# A minibinder against Ada: side chains at the interface

The target is the adaptive response regulatory protein Ada from Enterobacteriaceae: MAGLALPPCSTGMTPKAWQQSWRARRLRDALTKGETVTQAILNAGFPDSGSYYRKADETLGMTAKQFRKGGDNLPVRYALADCALGRCLVAESERGICAILLGDDDAGLIASLHELFPAAQDEPADRPFQQRVRQVIASINARDMPLSLPLDIQGTAFQQQVWQALRTIPCGEIVSYQQIASAIGKPKAVRAVASACGANKLAIVIPCHRVVRGDGALSGYRWVVARKAQLLQREARHEDK

The starting binder is a helical protein of 79 residues: MEEILREIIEVGEEIIARGGKATSYDKNEMLNLLAELEQEAEENEEQYDRAWDFWEAYKRTGDAANLRRMIAIYREVLA

A model of the two together, with the target as the first chain:
């Protein structure tokens, strides 16, 4: 018998709810310490081996592998550069470009990167990465130039559904948050869709600027509404050549 | 429905127990639960609107008082 602590009687939570909370905390702690996904699930005391990954996904709000990658000490490189929209921070992990952030000052951009990836270990930029940064900047500066670099899009199942739907919006088109919510099969979850758009880590490449309110108002944009308006205006223009 | 609300409260109380500072993963977990609540809810729209506003204020300010107010609304709904 493992020495599992029983929930305090005074918490007001049911024994089932408390036990699920305890398991969730242990799972998150084990993954943070670098245990394998399988070992972390077993050590957290999930009872059914056949449903481990499904239950872990529900508990974490993402797959255990996604949580580990986004919460683990993963090496990242980043660089700051000018682009048509101001200052830009580009970051990559071993799997690809994981952040494209827009802003006004470098310290704020670096702080935002560390907030998004709090366990990441910074590594120095190298020449191959600097070349990839130039490709990203070229893509940002162009009206419609898809980025051909690998992406490391980290997020929960819900965020991934939203972001994948965003990536289908062609340049020059605008959709509403309601249309995205309907497209992912959650037509009532409009505010949650808008919140997922605001959690986008990859400016331009995941085109959350192409989503507006049903009345056409530009309600918000992670990198300031003025940049959203600038992007939409640029995308609506026909090339004169 | 009741299970979604209990999970939201549980996540919120765990954040408070750790000193009131949500990690990016706490925020992601909460968004998943709030998305499900928004999709499934058929009643209590005013209460859920107020709770959502407290959640957004908590994210903006880091002030755990807003998180506590959000939790209190969901507890009232469960009562």
């Amino acid at each position: 018998m493992a020495g599992l602590a029983l929930p305090p009687c005074s918490t007001g939570m049911t024994p089932k709810a408390w036990q699920q909370s305890w398991r969730a905390r242990r799972l998150r702690d084990a993954l943070t310490k670098g245990e394998t996904v399988t070992q972390a699930i077993l050590n957290a005391g999930f009872p059914d081996s056949g449903s481990y990954y499904r239950k872990a996904d529900e508990t974490l709000g993402m797959t255990a592998k996604q949580f580990r990658k986004g919460g683990d000490n993963l090496p990242v490189r980043y660089a700051l550069a000018d682009c048509a929209l101001g200052r830009c921070l580009v970051a990559e992990s071993e799997r690809g470009i994981c952040a494209i952030l827009l802003g006004d000052d470098d310290a704020g951009l670096i702080a935002s990167l560390h907030e998004l990836f709090p366990a990441a270990q910074d590594e120095p930029a190298d020449r191959p990465f600097q070349q990839r940064v130039r490709q990203v900047i070229a893509s940002i500066n162009a009206r419609d130039m898809p980025l051909s670099l690998p992406l490391d899009i980290q997020g929960t199942a819900f965020q991934q559904q939203v972001w994948q739907a965003l990536r289908t919006i062609p340049c020059g088109e605008i959709v509403s948050y309601q249309q995205i919510a309907s497209a992912i099969g959650k037509p009532k979850a409009v505010r949650a869709v808008a919140s997922a758009c605001g959690a986008n880590k990859l400016a331009i490449v995941i085109p959350c600027h192409r989503v507006v309110r049903g009345d056409g108002a530009l309600s918000g944009y992670r990198w300031v509404v003025a940049r959203k308006a600038q992007l939409l205006q640029r995308e609506a223009r026909h090339e004169d050549k | 429905m009741e299970e979604i609300l209990r999970e939201i409260i549980e996540v919120g109380e765990e954040i408070i127990a750790r000193g009131g500072k949500a990690t990016s993963y706490d925020k992601n977990e909460m968004l998943n639960l709030l998305a499900e609540l928004e999709q499934e809810a058929e009643e209590n729209e005013e209460q859920y609107d107020r709770a959502w506003d407290f959640w957004e204020a908590y994210k903006r300010t880091g002030d755990a008082a807003n998180l506590r107010r959000m939790i209190a609304i969901y507890r009232e709904v469960l009562a």

The site centres on target residues Lys186 to Ala196, together with Thr156, Phe158 and Gln159. The binder meets it mainly through helix 2, the following loop and helix 3. All structures and binding effects here are computed predictions, and experiments might show something else.

## The binding face of helix 2

Does the p.Glu38Arg + p.Glu42Lys variant gain or lose affinity for the target? It loses a great deal of predicted affinity. The binder's Glu38 hydrogen-bonds to the backbone of target Val190, Arg191 and Ala192 and forms a salt bridge with Arg191. Arg38 only grazes target Lys188, and Lys42 has no lasting contact. The binder shifts, and its Asp49 also loses a salt bridge to Arg191. Two new positive charges probably suit this basic patch poorly.

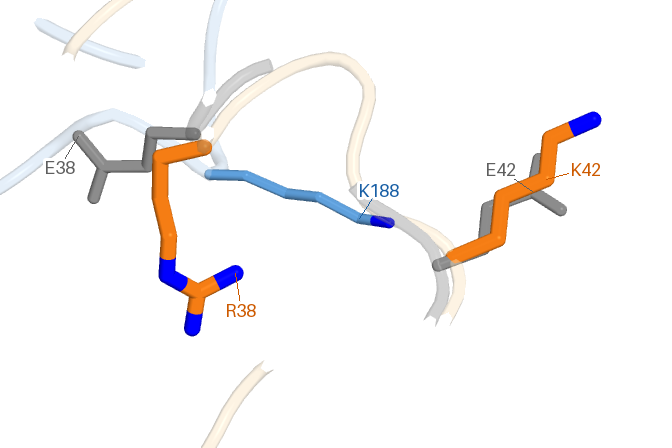
The p.Glu38Arg + p.Glu42Lys edits near target Lys188, with the old binder overlaid on the new pose, old side chains gray, new ones orange and target residues blue. Here and below, any dashes link polar atoms that lie close in one sampled model; the text follows the consensus of the predictions, so the two can differ.

Does p.Leu31Tyr + p.Lys59Phe leave binding better or worse than in the best design so far? Much worse, by prediction. The binder's Leu31 rests against target Phe158, Ala192, Ser195 and Ala196, and its Lys59 hydrogen-bonds to Ser195. The variant has no reliable pose. Tyrosine may be too bulky here, and phenylalanine cannot make that hydrogen bond, but the two effects cannot be separated.

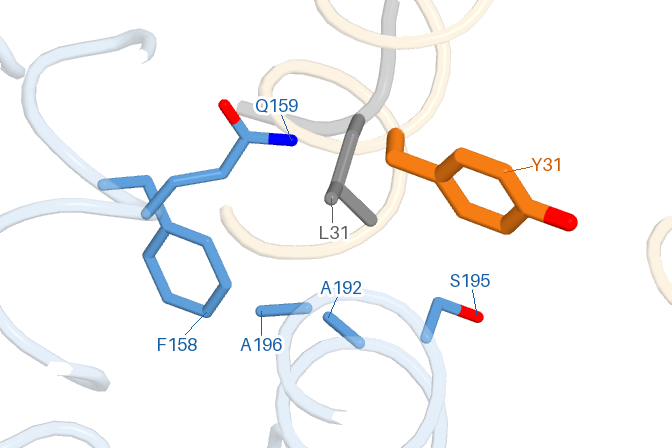
The p.Leu31Tyr edit with target Phe158, Ala192, Ser195 and Ala196.

Is p.Asn28Val an upgrade for binding? No, it is a large predicted downgrade. The binder's Asn28 lies against target Gln159 and hydrogen-bonds to it, whereas the valine variant cannot be placed with confidence. Valine has no polar side-chain atoms, so losing that bond is a likely cause.

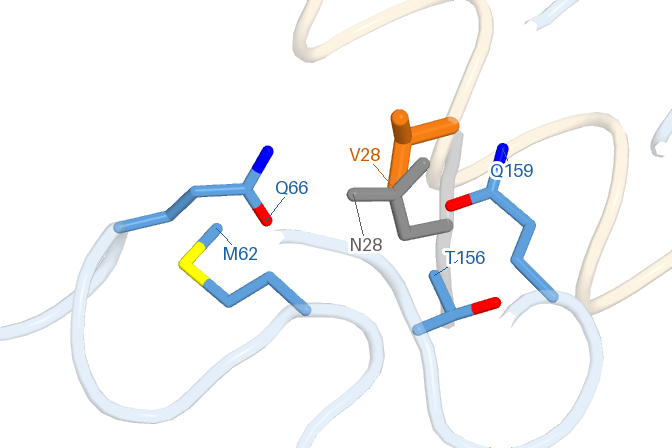
The p.Asn28Val edit with target Thr156 and Gln159.

## The edges of the site

Does p.Glu3Met push affinity up or down? Neither, it seems: predicted affinity stays about level. Glu3, in the binder's helix 1, has no stable partner, while Met3 reaches target Trp18 in a shifted pose. The added nonpolar contact brings no evident benefit, and the starting design remains the best so far.

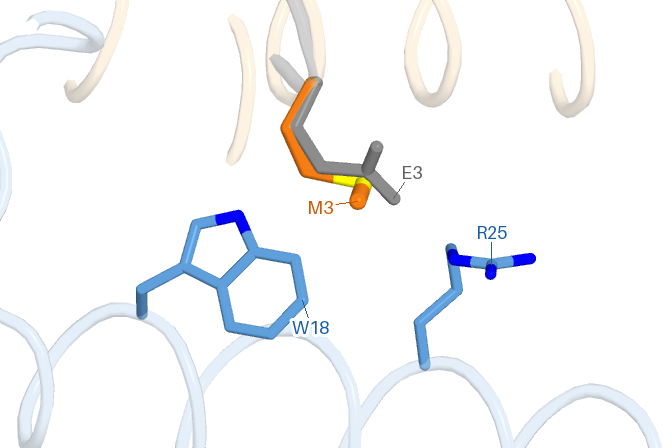
The p.Glu3Met edit near target Trp18 and Arg25, with the old binder overlaid on the new pose.

Does the p.Tyr25Trp + p.Glu42Tyr variant gain or lose affinity? Its modelled affinity falls sharply. The binder's Tyr25 has no consistent contact, whereas Trp25 meets target Phe67 as the pose shifts. Binder position 42 only brushes target Lys188, before and after. These contacts do not explain the loss.

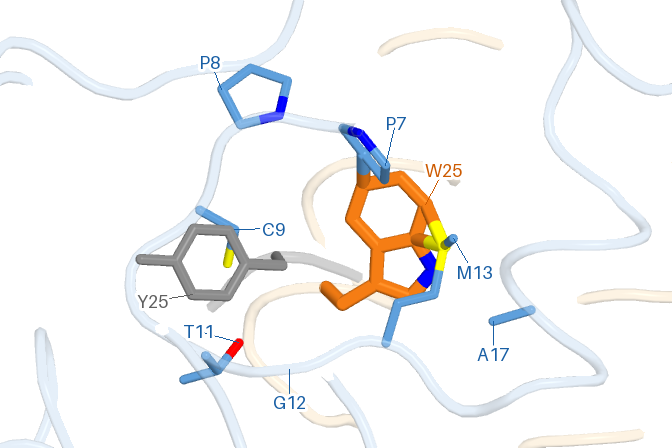
The p.Tyr25Trp edit with target Pro7, Pro8, Cys9 and Met13.

Is binding better or worse with p.Glu29Lys + p.Asn32Arg + p.Glu36Val? It is predicted to be better, and this becomes the best design so far. None of the new side chains holds a steady contact, and binder position 32 gives up its packing against target Thr156. The pose shifts, however: the binder's Gln39 gains a hydrogen bond to the backbone of target Ala189, and its Glu45 and Asp53 form salt bridges with target Lys188 and Arg191, respectively. The binder's Glu38 loses its own bridge to Arg191. The benefit may come from this resettling, with no single edit to credit.

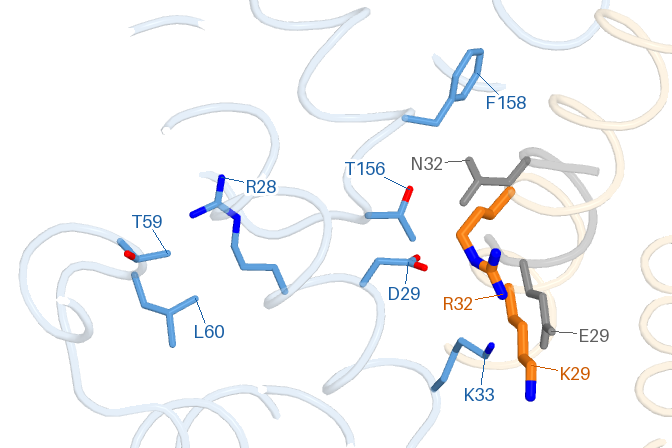
The p.Asn32Arg and p.Glu29Lys edits with target Arg28, Asp29, Thr156 and Phe158.

## From helix 2 through the loop to helix 3

Is p.Ala35Asp + p.Gln39Met + p.Glu42Met an upgrade on the best design so far? No, the prediction is a steep downgrade, with no dependable pose. The binder's Ala35 sits against target Phe158, its Gln39 hydrogen-bonds to the backbone of target Lys188 and Ala189, and its Glu42 hardly reaches Lys188. A charge beside the aromatic ring and the loss of glutamine's amide could each be costly.

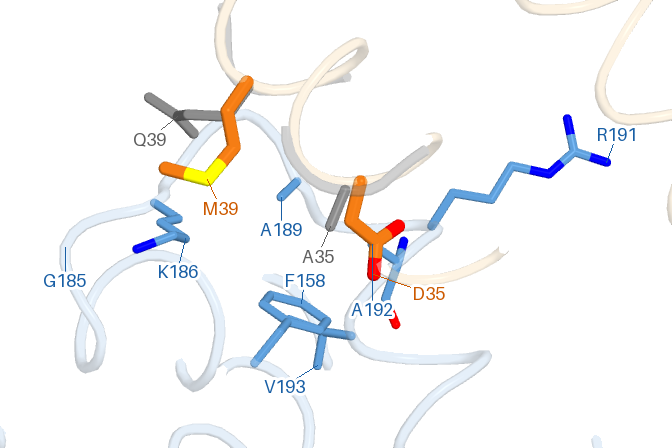
The p.Gln39Met and p.Ala35Asp edits, overlaid on the earlier pose, with target Phe158, Lys186 and Ala189.

Does p.Lys29Glu move affinity up or down? Up, by prediction, and the variant becomes the best design so far. The pose shifts, but neither residue at binder position 29 contacts the target steadily, so direct contacts offer no explanation. Restoring the original glutamate while keeping Arg32 and Val36 suggests that Lys29 is not the source of the earlier gain.

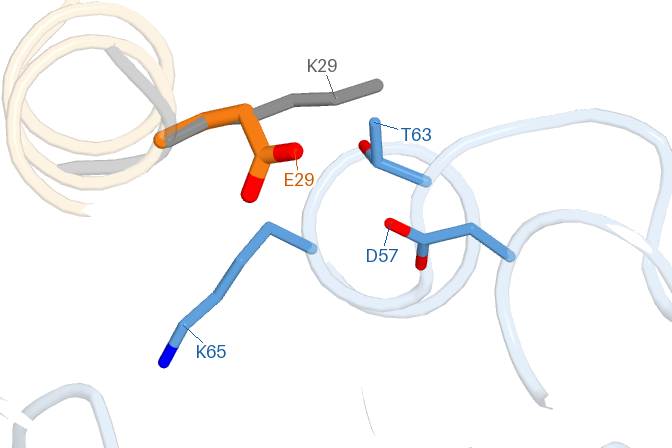
The p.Lys29Glu edit near target Asp57, Thr63 and Lys65, with the old binder overlaid on the new pose.

Does the p.Glu42Leu + p.Asp53Pro variant gain affinity or lose it? It is expected to lose heavily. The binder's Glu42 only skims target Lys188, but its Asp53 forms a salt bridge with target Arg191. No trustworthy pose emerges for the variant. Proline removes that charge and may distort helix 3, though leucine could contribute too.

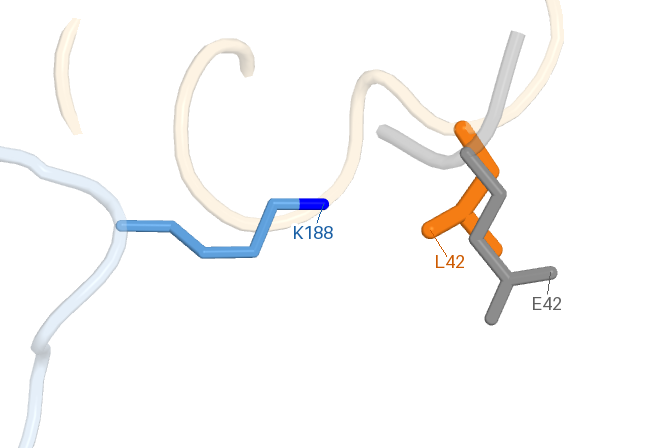
The p.Glu42Leu edit, overlaid on the earlier pose, with target Lys188.

With p.Trp52Tyr, does the binder hold its target better or worse than the best design so far does? Far worse, in the model. The binder's Trp52 lies against target Arg191 and Ala192, and with tyrosine the placement becomes uncertain. The smaller ring probably cannot cover the same surface as tryptophan's broad indole.

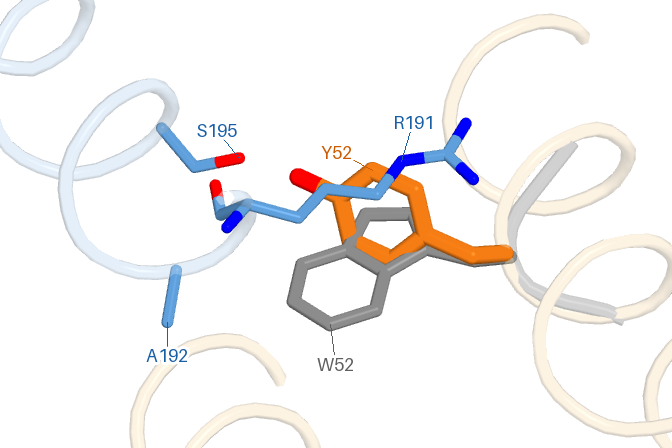
The p.Trp52Tyr edit, overlaid on the earlier pose, with target Arg191, Ala192 and Ser195.

## Helix 2 and its neighbours

Is p.Ile4Thr + p.Glu29Val + p.Leu31Ile an upgrade? No, it is predicted to be a major downgrade. In the binder, position 4 stays out of contact and Val29 just brushes target Thr156. Leu31 fits against target Ala192, Ser195 and Ala196, whereas Ile31 meets Phe158 and Ser195. As the pose shifts, the binder's Glu38 gains contact with target Val190, but its Gln39 and Asp49 lose hydrogen bonds to target Ala189 and Arg191, respectively. Isoleucine's branching may spoil the fit, although it is only one of three edits.

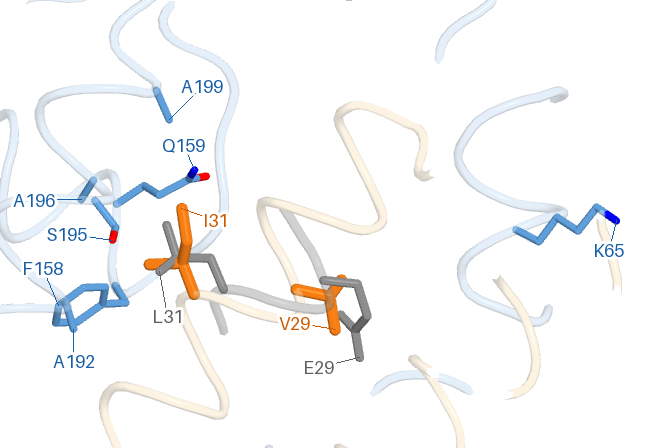
The p.Leu31Ile and p.Glu29Val edits with target Phe158, Ala192, Ser195 and Ala196.

Does p.Ala35Pro send affinity up or down? Computed affinity goes a long way down. The binder's Ala35 touches target Phe158, while Pro35 meets target Ala192 in a different pose. Proline lacks the backbone NH needed for helical hydrogen bonding, so it plausibly bends helix 2 in the middle of the interface.

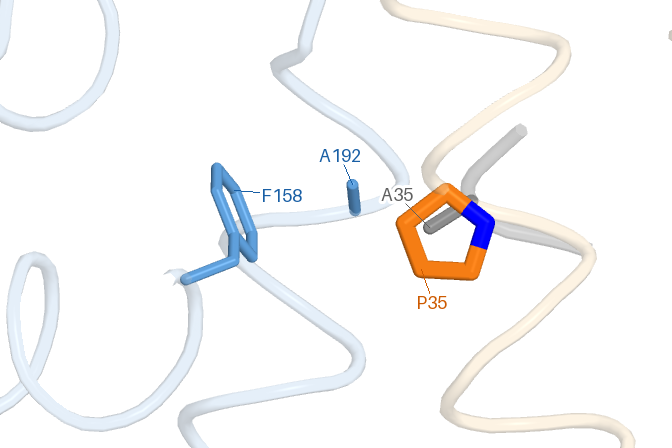
The p.Ala35Pro edit with target Phe158 and Ala192.

Is affinity gained or lost with p.Thr23Arg + p.Arg32Met + p.Glu42Asn? Much of it is lost, by prediction. In the binder, position 23 remains without a partner, position 32 trades a faint contact with target Asp57 for one with target Arg28, and position 42 still grazes target Lys188. The shifted pose brings the binder's Tyr25 against target Gly70 and Gly71, but its Gln39 loses packing with Lys188 and the hydrogen bond to target Ala189. This looser hold on the target's loop may explain the drop.

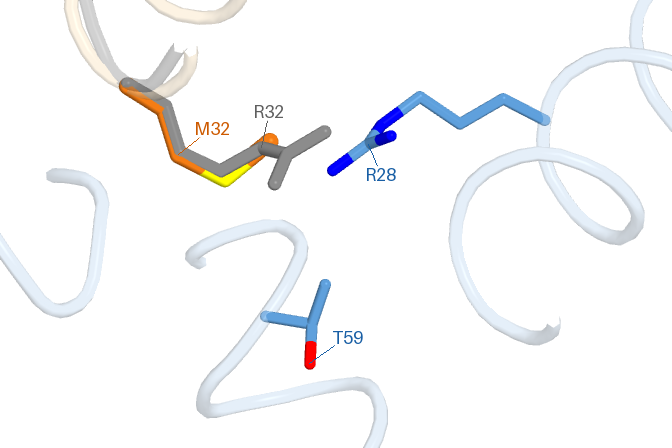
The p.Arg32Met edit near target Arg28 and Thr59, with the old binder overlaid on the new pose.

Does p.Glu38Lys leave the binder better or worse at binding? Far worse, the model predicts, and no convincing pose remains. The binder's Glu38 accepts hydrogen bonds from the backbone of target Val190, Arg191 and Ala192, at the start of a helix where exposed NH groups favor a negative charge. Lysine cannot accept these bonds and is probably repelled by target Lys188 and Arg191.

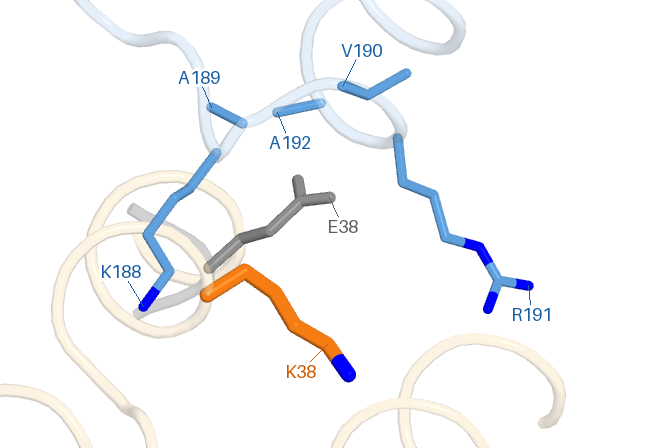
The p.Glu38Lys edit, overlaid on the earlier pose, with target Lys188 through Ala192.

Is p.Ile8Leu + p.Asn28Asp an upgrade for binding? Yes, it is a predicted upgrade and becomes the best design so far. Binder position 8 has no steady target contact either way, and Asp28 keeps the hydrogen bond that Asn28 makes to target Gln159, in a shifted pose. A carboxylate may be a better acceptor there, but Leu8 could also help indirectly.

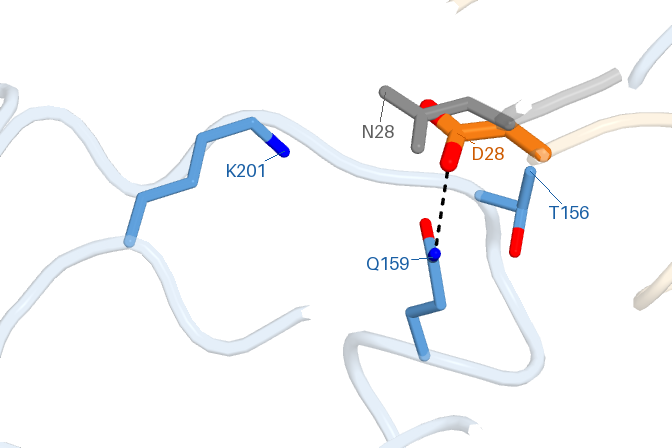
The p.Asn28Asp edit with target Thr156, Gln159 and Lys201.

Does p.Arg18Met + p.Glu38Asp + p.Asp49Phe drive affinity up or down? Sharply down, by prediction, with no reliable pose. The binder's Arg18 has no stable target contact and its Asp49 only brushes target Arg191, while its Glu38 makes the backbone hydrogen bonds. Aspartate keeps the charge but may be too short to reach, though the other edits could share the blame.

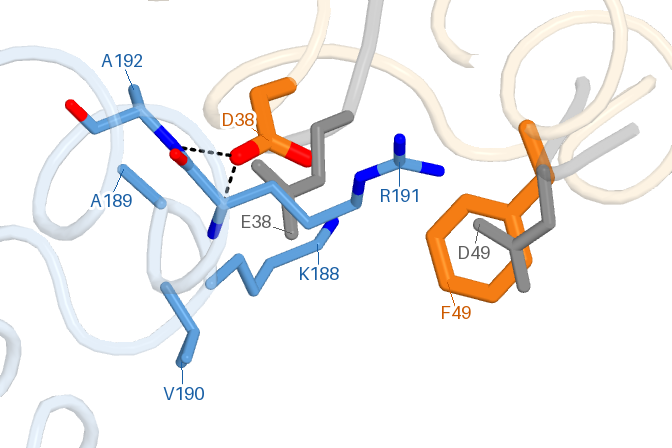
The p.Glu38Asp and p.Asp49Phe edits, overlaid on the earlier pose, with target Lys188 through Ala192.

## The interface as a whole

The best design overall carries p.Ile8Leu + p.Asn28Asp + p.Asn32Arg + p.Glu36Val. Its interface is modelled with confidence, and its predicted binding is far better than that of the starting design.

Its sequence is: MEEILRELIEVGEEIIARGGKATSYDKDEMLRLLAVLEQEAEENEEQYDRAWDFWEAYKRTGDAANLRRMIAIYREVLA

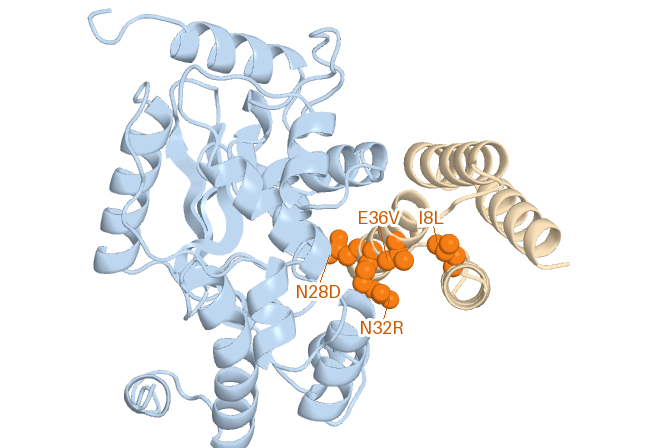
The final complex, with the target pale blue, the binder pale orange and side chains that differ from the start as orange spheres.

The predictions favor a binder that grips the target's Lys186–Ala196 stretch with both polar and nonpolar side chains. Binder position 38 appears to need a glutamate that reaches the backbone of target Val190 to Ala192. Beside it, the binder's Gln39 bonds to the backbone of target Lys188 and Ala189, and its Glu45 and Asp53 pair with target Lys188 and Arg191.

For packing, the predictions favor the binder's broad Trp52 over target Arg191 and Ala192, its Leu31 against target Ala192, Ser195 and Ala196, and its small Ala35 by target Phe158. Binder position 28 suits a hydrogen-bonding partner for target Gln159, such as aspartate. At the edge of the final interface, the binder's Ser24 and Lys27 engage target Glu115, and its Tyr25 rests on target Lys65.

The models argue against a positive charge at binder position 38, valine at 28, a smaller ring at 52 and proline within the contacting helices. Every variant that replaces the binder's Glu42 also fares badly, though that edit never comes alone. New contacts at the margins bring no predicted gain in these variants, while every improved design keeps the central side chains in place.